# Editing a nanobody against a DUF59 domain protein

The starting design was a 116-residue nanobody seated on a largely helical face of a DUF59 domain-containing protein from Nitrososphaerota. All structures and binding changes here were computed, not observed.

Target: MDKEKVLDQIWENLSYVIDPEVGVSILDLNLVQKLELSDDGTVNIEVRMTTPACPAMLAYQLANDVVEALKKVPEVKKINFKLLDHYMADQINEAIKESLEEKPA

Starting nanobody: EVQLVESGGGLVQAGGSLRLFCAASGFTVSNFHMAWLRQAPGKRREWVALISVGGTTFYADSVKDRFTISRDNAKNTVSLQMNSLKPEDTAIYFCARISVKEGTLWGQGTQVTVSS

Folding the sequences together gives this model.
Amino acid sequence: MDKEKVLDQIWENLSYVIDPEVGVSILDLNLVQKLELSDDGTVNIEVRMTTPACPAMLAYQLANDVVEALKKVPEVKKINFKLLDHYMADQINEAIKESLEEKPA
Amino acid sequence: EVQLVESGGGLVQAGGSLRLFCAASGFTVSNFHMAWLRQAPGKRREWVALISVGGTTFYADSVKDRFTISRDNAKNTVSLQMNSLKPEDTAIYFCARISVKEGTLWGQGTQVTVSS
């Protein structure tokens, strides 16, 4: 794959993800702490909330929006998502992992 | 073939309770994160409650301790128990199946109106 073009598309899609508390792109708030793309299409992404105590439902919503934005990029084959430093980070990370490993209906 | 049908909405006085039900067909509710969202007139749809595949629940701060999401795997349903209702809870309530692969599946919605 052309990693630079794929990364540009990933960043463009992430620019449309809005922090629901602030109403501003997560890129303008510098919430993406790590973004790595491997040659096999694996993305490692780490995201921080604007506050560690933000409401858990909003943190889940943001996390879900991030992974949905990544899934829209065809070259992205696997997503390893980690929410950092939120009081419910473990539970949110597990819920996101479950959604990415979704079984057929 | 795949669908969600909400029921249980209606008119209730402030301080009252309602229980919403969501019947799923064409898929198994325990294989997906299931959620309730709501939309008040002139406002964007907001997340109210979610139950994960693993059974973990998440709530909006505005409904925490008043609303309870639950799942009945034998009946293939999700429900929302709403207690201590306030006029600001007035909205159309939607059941949703969350899928990163297929996108969100919505029900038709059920109206909840809380009078003061």

Numbering is sequential along each chain, with no antibody scheme. Binder W47, L50 and F58 gathered around target M57, while binder H33 lay against target Y60, A95 and E98. The CDR2 loop also met target E98, and CDR3 reached target V67, K71 and E102. Each trial was compared with the best design so far, called the reference.

## Trial 1: F27M+T56I+V100A

Binder F27 had touched target A105, T56 target Q91, and V100 target V67 and K71. Relative to the start, these edits made a far poorer predicted binder. No reliable pose emerged, though alanine may have left the V67 patch underfilled.

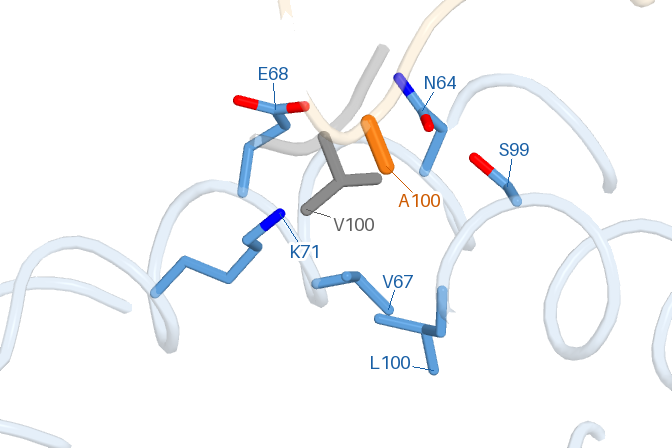
V100A (old side chain gray, new orange) beside target V67 and K71 (blue). Dashes in these pictures mark polar contacts in a single prediction; the description keeps to bonds found in a majority of the models.

## Trial 2: G54S+V100L+K101R

Binder G54's backbone had hydrogen-bonded to target E98, V100 had met target V67 and K71, and K101 had grazed target E102. Upon editing, the complex was predicted to form more readily, and this became the reference.

S54 hydrogen-bonded to target E98, L100 covered target V67, E68, S99 and L100, and R101 lay against target E102 and P104. Fuller packing plausibly helped, but no edit was isolated.

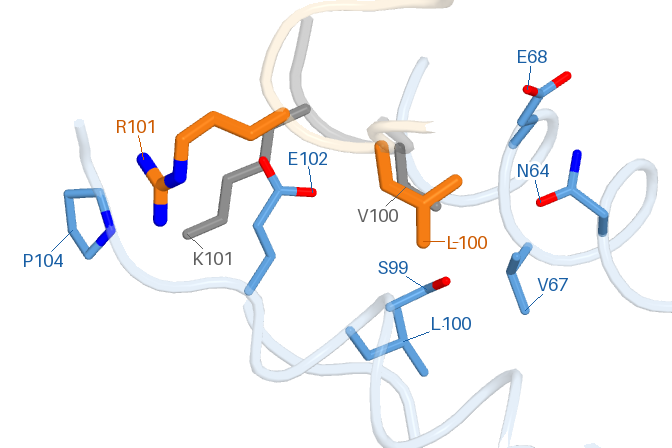
V100L+K101R with target V67, E68, E102 and P104.

## Trial 3: S54K+T56V+S99Q

Binder S54 and S99 had hydrogen-bonded to target E98 and E102 respectively, and T56 had touched target Q91. Predicted binding weakened sharply. The variant could not be placed confidently, perhaps because longer side chains disrupted the serines' short-range bonds.

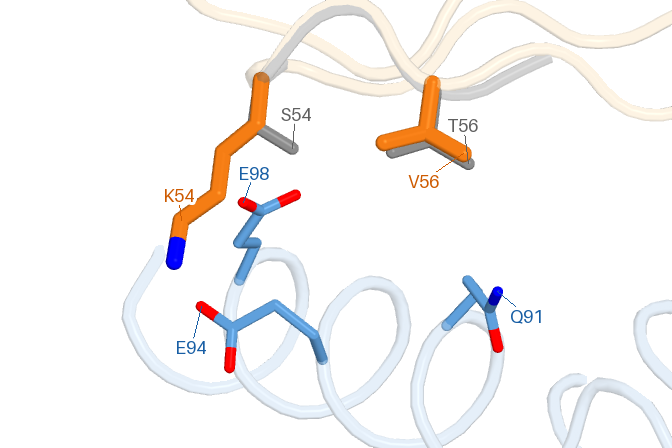
T56V+S54K laid onto the reference pose, near target Q91, E94 and E98.

## Trial 4: S54N+S99D+L100I

The same two binder serines changed, along with the leucine covering target V67. The result was a much poorer predicted binder than the reference, with no dependable pose. Aspartate near target E102 may have added repulsion.

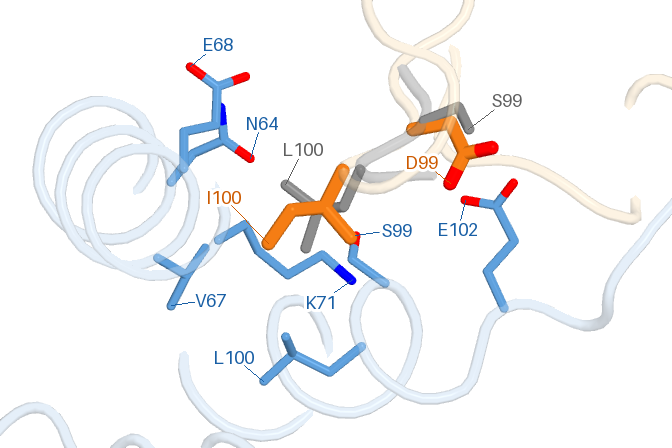
L100I+S99D overlaid on the reference pose, with target V67 and E102.

## Trial 5: S52A+T57Y+R101E

Binder S52 had grazed target A95 and E98, T57 had grazed target M88, and R101 had rested on target E102 and P104. With these edits, the modelled complex formed far less readily. No pose was trustworthy, but a glutamate facing the target's acidic tail was a plausible liability.

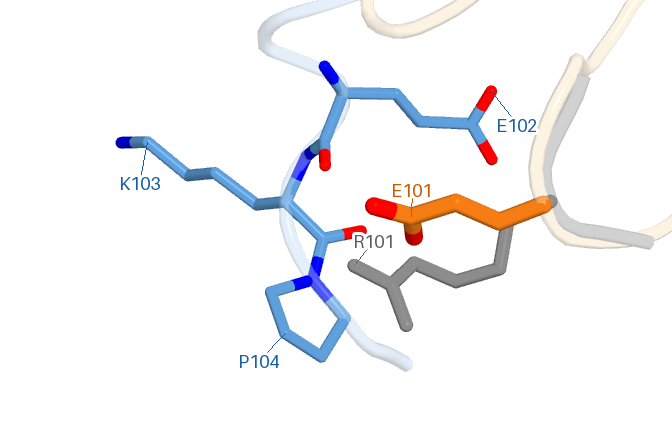
R101E on the reference pose, beside target E102, K103 and P104.

## Trial 6: V53Y+I98N+S99Y

Binder V53 had skimmed target E98, I98 had skimmed target Y60, N64 and E102, and S99 had bonded to target E102. Predicted binding was essentially unchanged, so the reference stayed.

Y53 met target E98 and K103, N98 hydrogen-bonded to target Y60 and N64, and Y99 bonded to the target tail's backbone. Losses elsewhere, including binder H33's packing against target Y60, may have cancelled these gains.

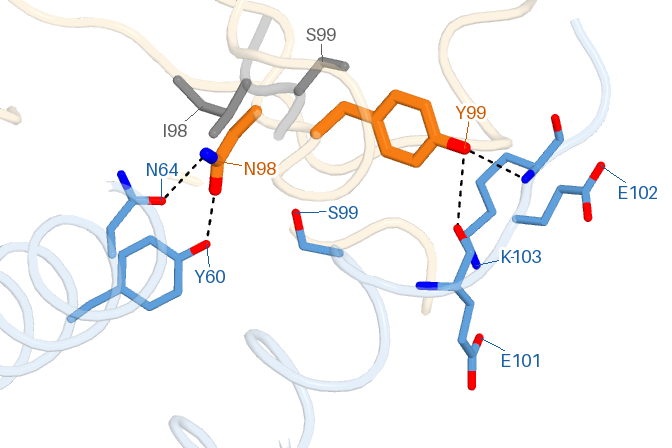
I98N+S99Y with target Y60, N64, E101 and K103.

## Trial 7: S54N+F58H

Binder S54 had bonded to target E98, and F58 had nestled among target M57, M88, Q91, I92 and A95. The pair made a far poorer predicted binder, lacking a credible pose. Polar histidine probably suited that mostly hydrophobic patch badly, although S54N had also featured in trial 4.

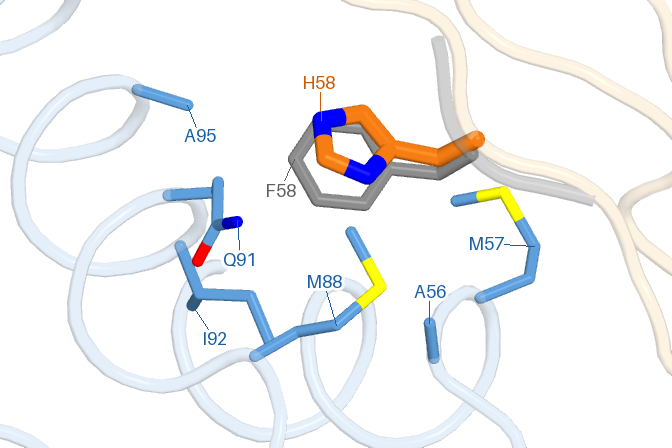
F58H on the reference pose, among target M57, M88 and I92.

## Trial 8: F32Y+H33N+T56I

Binder F32 had touched target E102, H33 target Y60, A95, E98 and S99, and T56 target Q91. After these edits, the complex was predicted to form more readily, and all three were carried forward.

Y32 kept the contact with target E102. N33 hydrogen-bonded to target Y60 and the A95 backbone, while I56 extended to target E94. Binder S52 and V53 also engaged target E98, suggesting that the smaller residue at 33 let CDR2 settle closer. T56I had been in trial 1 too, so a losing combination need not condemn each member.

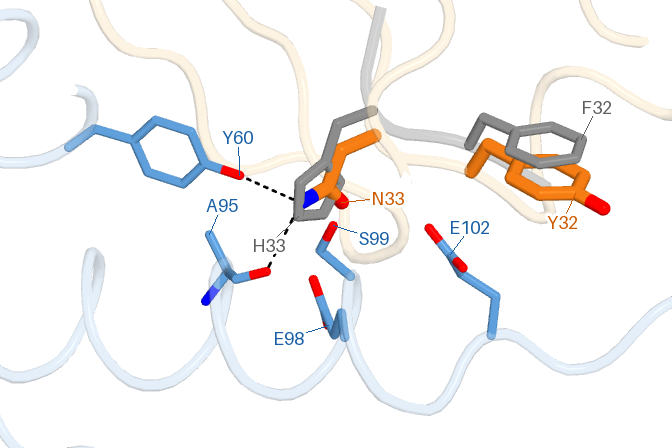
H33N+F32Y with target Y60, A95 and E102.

## Trial 9: N31R+I98D+R101K

Binder N31 had touched target K103, I98's backbone had bonded to target S99, and R101 had met target L100 and E102. Computed binding weakened relative to the reference.

R31 reached target P104, D98 hydrogen-bonded to target Y60, and K101 lay along target S99 through E102. These contacts did not explain the loss, though partly burying aspartate may have been costly.

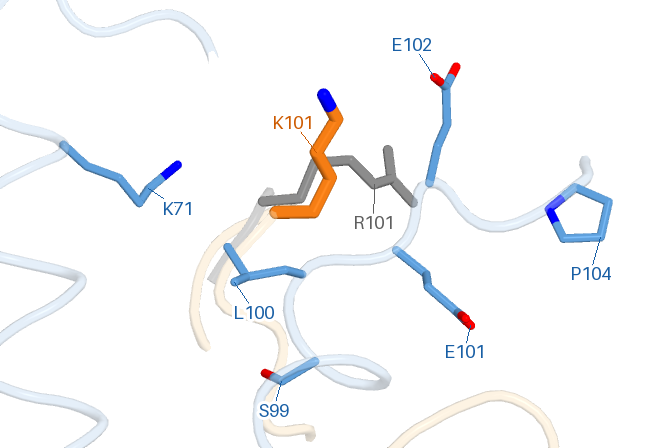
R101K beside target S99, L100, E101 and E102.

## Trial 10: N33W+I56Y

Binder N33 had bonded to target Y60 and A95, and I56 had rested against target Q91 and E94. The edits produced a much poorer predicted binder. No convincing pose was found, possibly because tryptophan overfilled a site that had accepted histidine and asparagine.

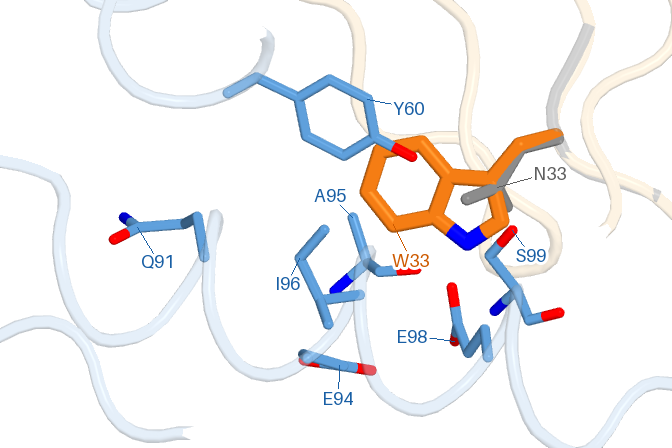
N33W laid onto the reference pose, near target Y60 and A95.

## Trial 11: Y32M+S54T

Binder Y32 had touched target E102, and S54 had hydrogen-bonded to target E94 and E98. Upon editing, the complex was expected to form far less readily. Without a reliable pose, losing the ring and crowding the CDR2 turn both remained possible causes.

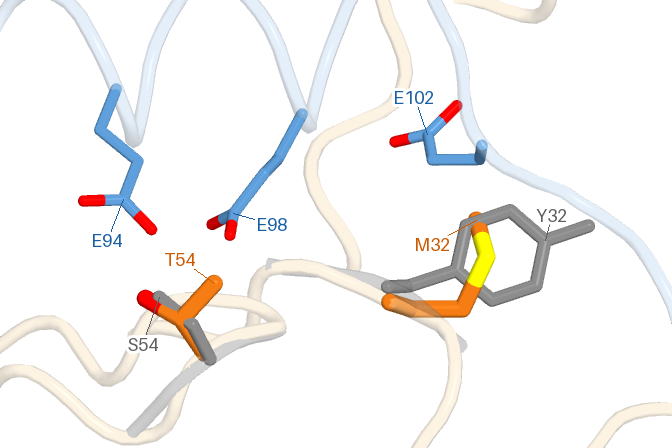
S54T+Y32M on the reference pose, with target E94, E98 and E102.

## Trial 12: Y59V+L100S+T104K

Binder Y59 and T104 had only brushed target M57 and E68 respectively, whereas L100 had sat among target N64, V67, E68, I96, S99 and L100. Predicted binding weakened.

V59 stayed peripheral and K104 formed a salt bridge with target E68, but S100 retained packing only against target L100. The lost hydrophobic contact probably outweighed the new charge pair.

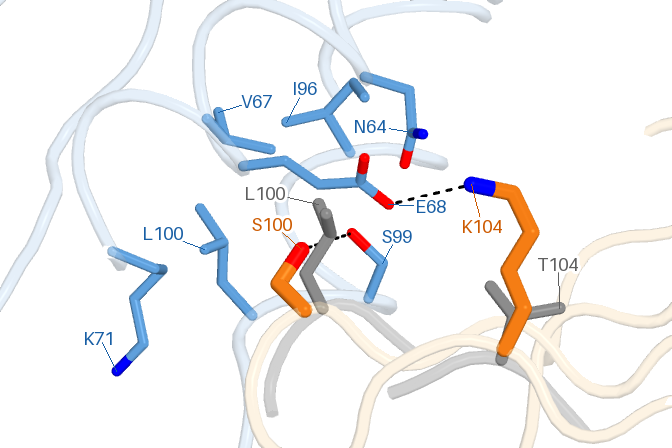
L100S+T104K with target V67, E68, I96 and L100.

## Trial 13: T57L+L100P

Binder T57 had grazed target M88, and L100 had filled the patch around target V67. Together the edits made a better predicted binder, which became the reference.

L57 still made little contact, while P100 covered target V67, E68, S99 and L100. Proline may have stiffened CDR3 in a useful shape while preserving nonpolar packing, though its effect was not separated from T57L.

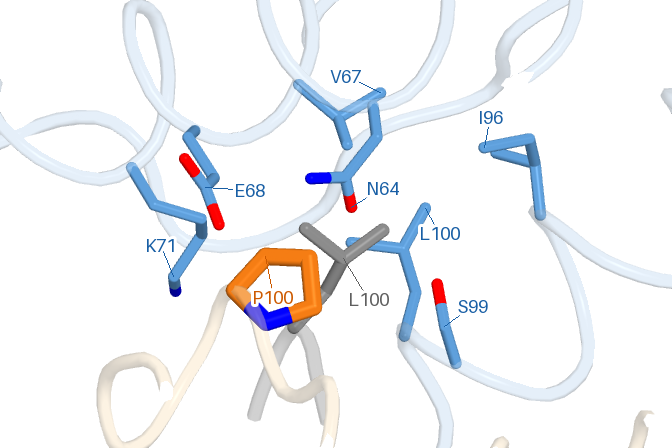
L100P against target V67, E68, S99 and L100.

## Trial 14: S54R+S99D+R101K

Binder S54 had bonded to target E98, S99 had brushed target S99, and R101 had lain along target L100 through E102, near target K71. With these edits, the modelled complex formed less readily.

R54 made salt bridges with target E94 and E98, and K101 with target E102, while D99 hardly engaged. The contacts left the decline unexplained, although exposed salt bridges often barely repay the cost of shedding water.

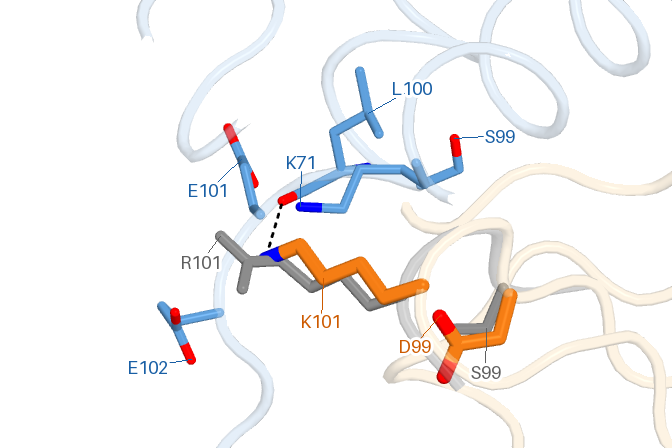
R101K+S99D near target K71, S99 and E102.

## Trial 15: Y32I+P100M+R101P

Binder Y32 had touched target K103, P100 the target's V67 patch, and R101 target L100 through E102. Predicted binding fell steeply, leaving no dependable pose. Moving the proline along by one residue may have distorted CDR3, and the ring at 32 was also gone.

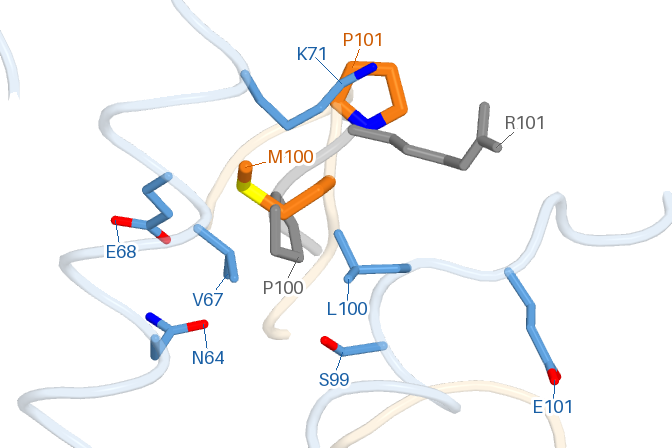
P100M+R101P on the reference pose, with target V67, K71 and L100.

## Trial 16: I56E+F58L+Y59P

Binder I56 had touched target Q91 and E94, F58 had filled the patch around target M57 and I92, and Y59 had skimmed target M57. The variant was a poorer predicted binder than the reference.

E56 kept only target Q91, L58 met just target Y60 and M88, and P59 stayed marginal. Reduced packing at 58 was a likely cause, though the added negative charge or a proline in the strand could have contributed.

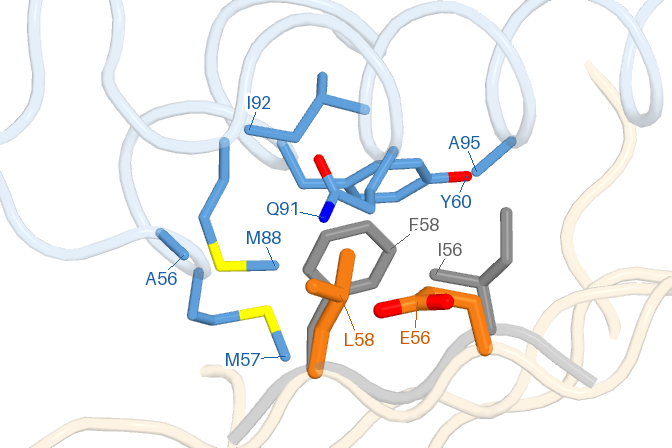
F58L+I56E with target M57, Y60, M88 and Q91.

## The resulting design: F32Y+H33N+G54S+T56I+T57L+V100P+K101R

The best design came from trial 13, building on trials 2 and 8, and was predicted to bind far better than the start, with a confidently modelled interface.

Final nanobody: EVQLVESGGGLVQAGGSLRLFCAASGFTVSNYNMAWLRQAPGKRREWVALISVSGILFYADSVKDRFTISRDNAKNTVSLQMNSLKPEDTAIYFCARISPREGTLWGQGTQVTVSS

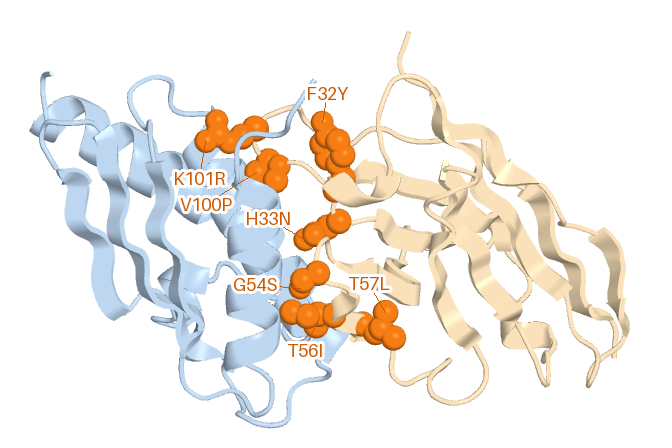
The final complex, with the target pale blue, the binder pale orange and side chains changed from the start as orange spheres.

## What this target wants

The predictions favored hydrophobic cover on two patches: binder W47, L50 and F58 around target M57, and proline or leucine at binder 100 against target V67 and L100. Between them, they favored compact hydrogen-bonding residues, with binder N33 addressing target Y60 and A95, and binder S52 and S54 holding target E98. The best design also had an aromatic at 32, isoleucine at 56 and arginine at 101.

On the binder, they disfavored combinations that removed the rings at 32 or 58, put tryptophan at 33, went larger than serine at 54, used alanine, serine, isoleucine or methionine at 100, or added acidic residues facing this glutamate-rich surface. Extra salt bridges did not ensure a predicted gain. Because edits always came in groups, each single-position preference remains an inference.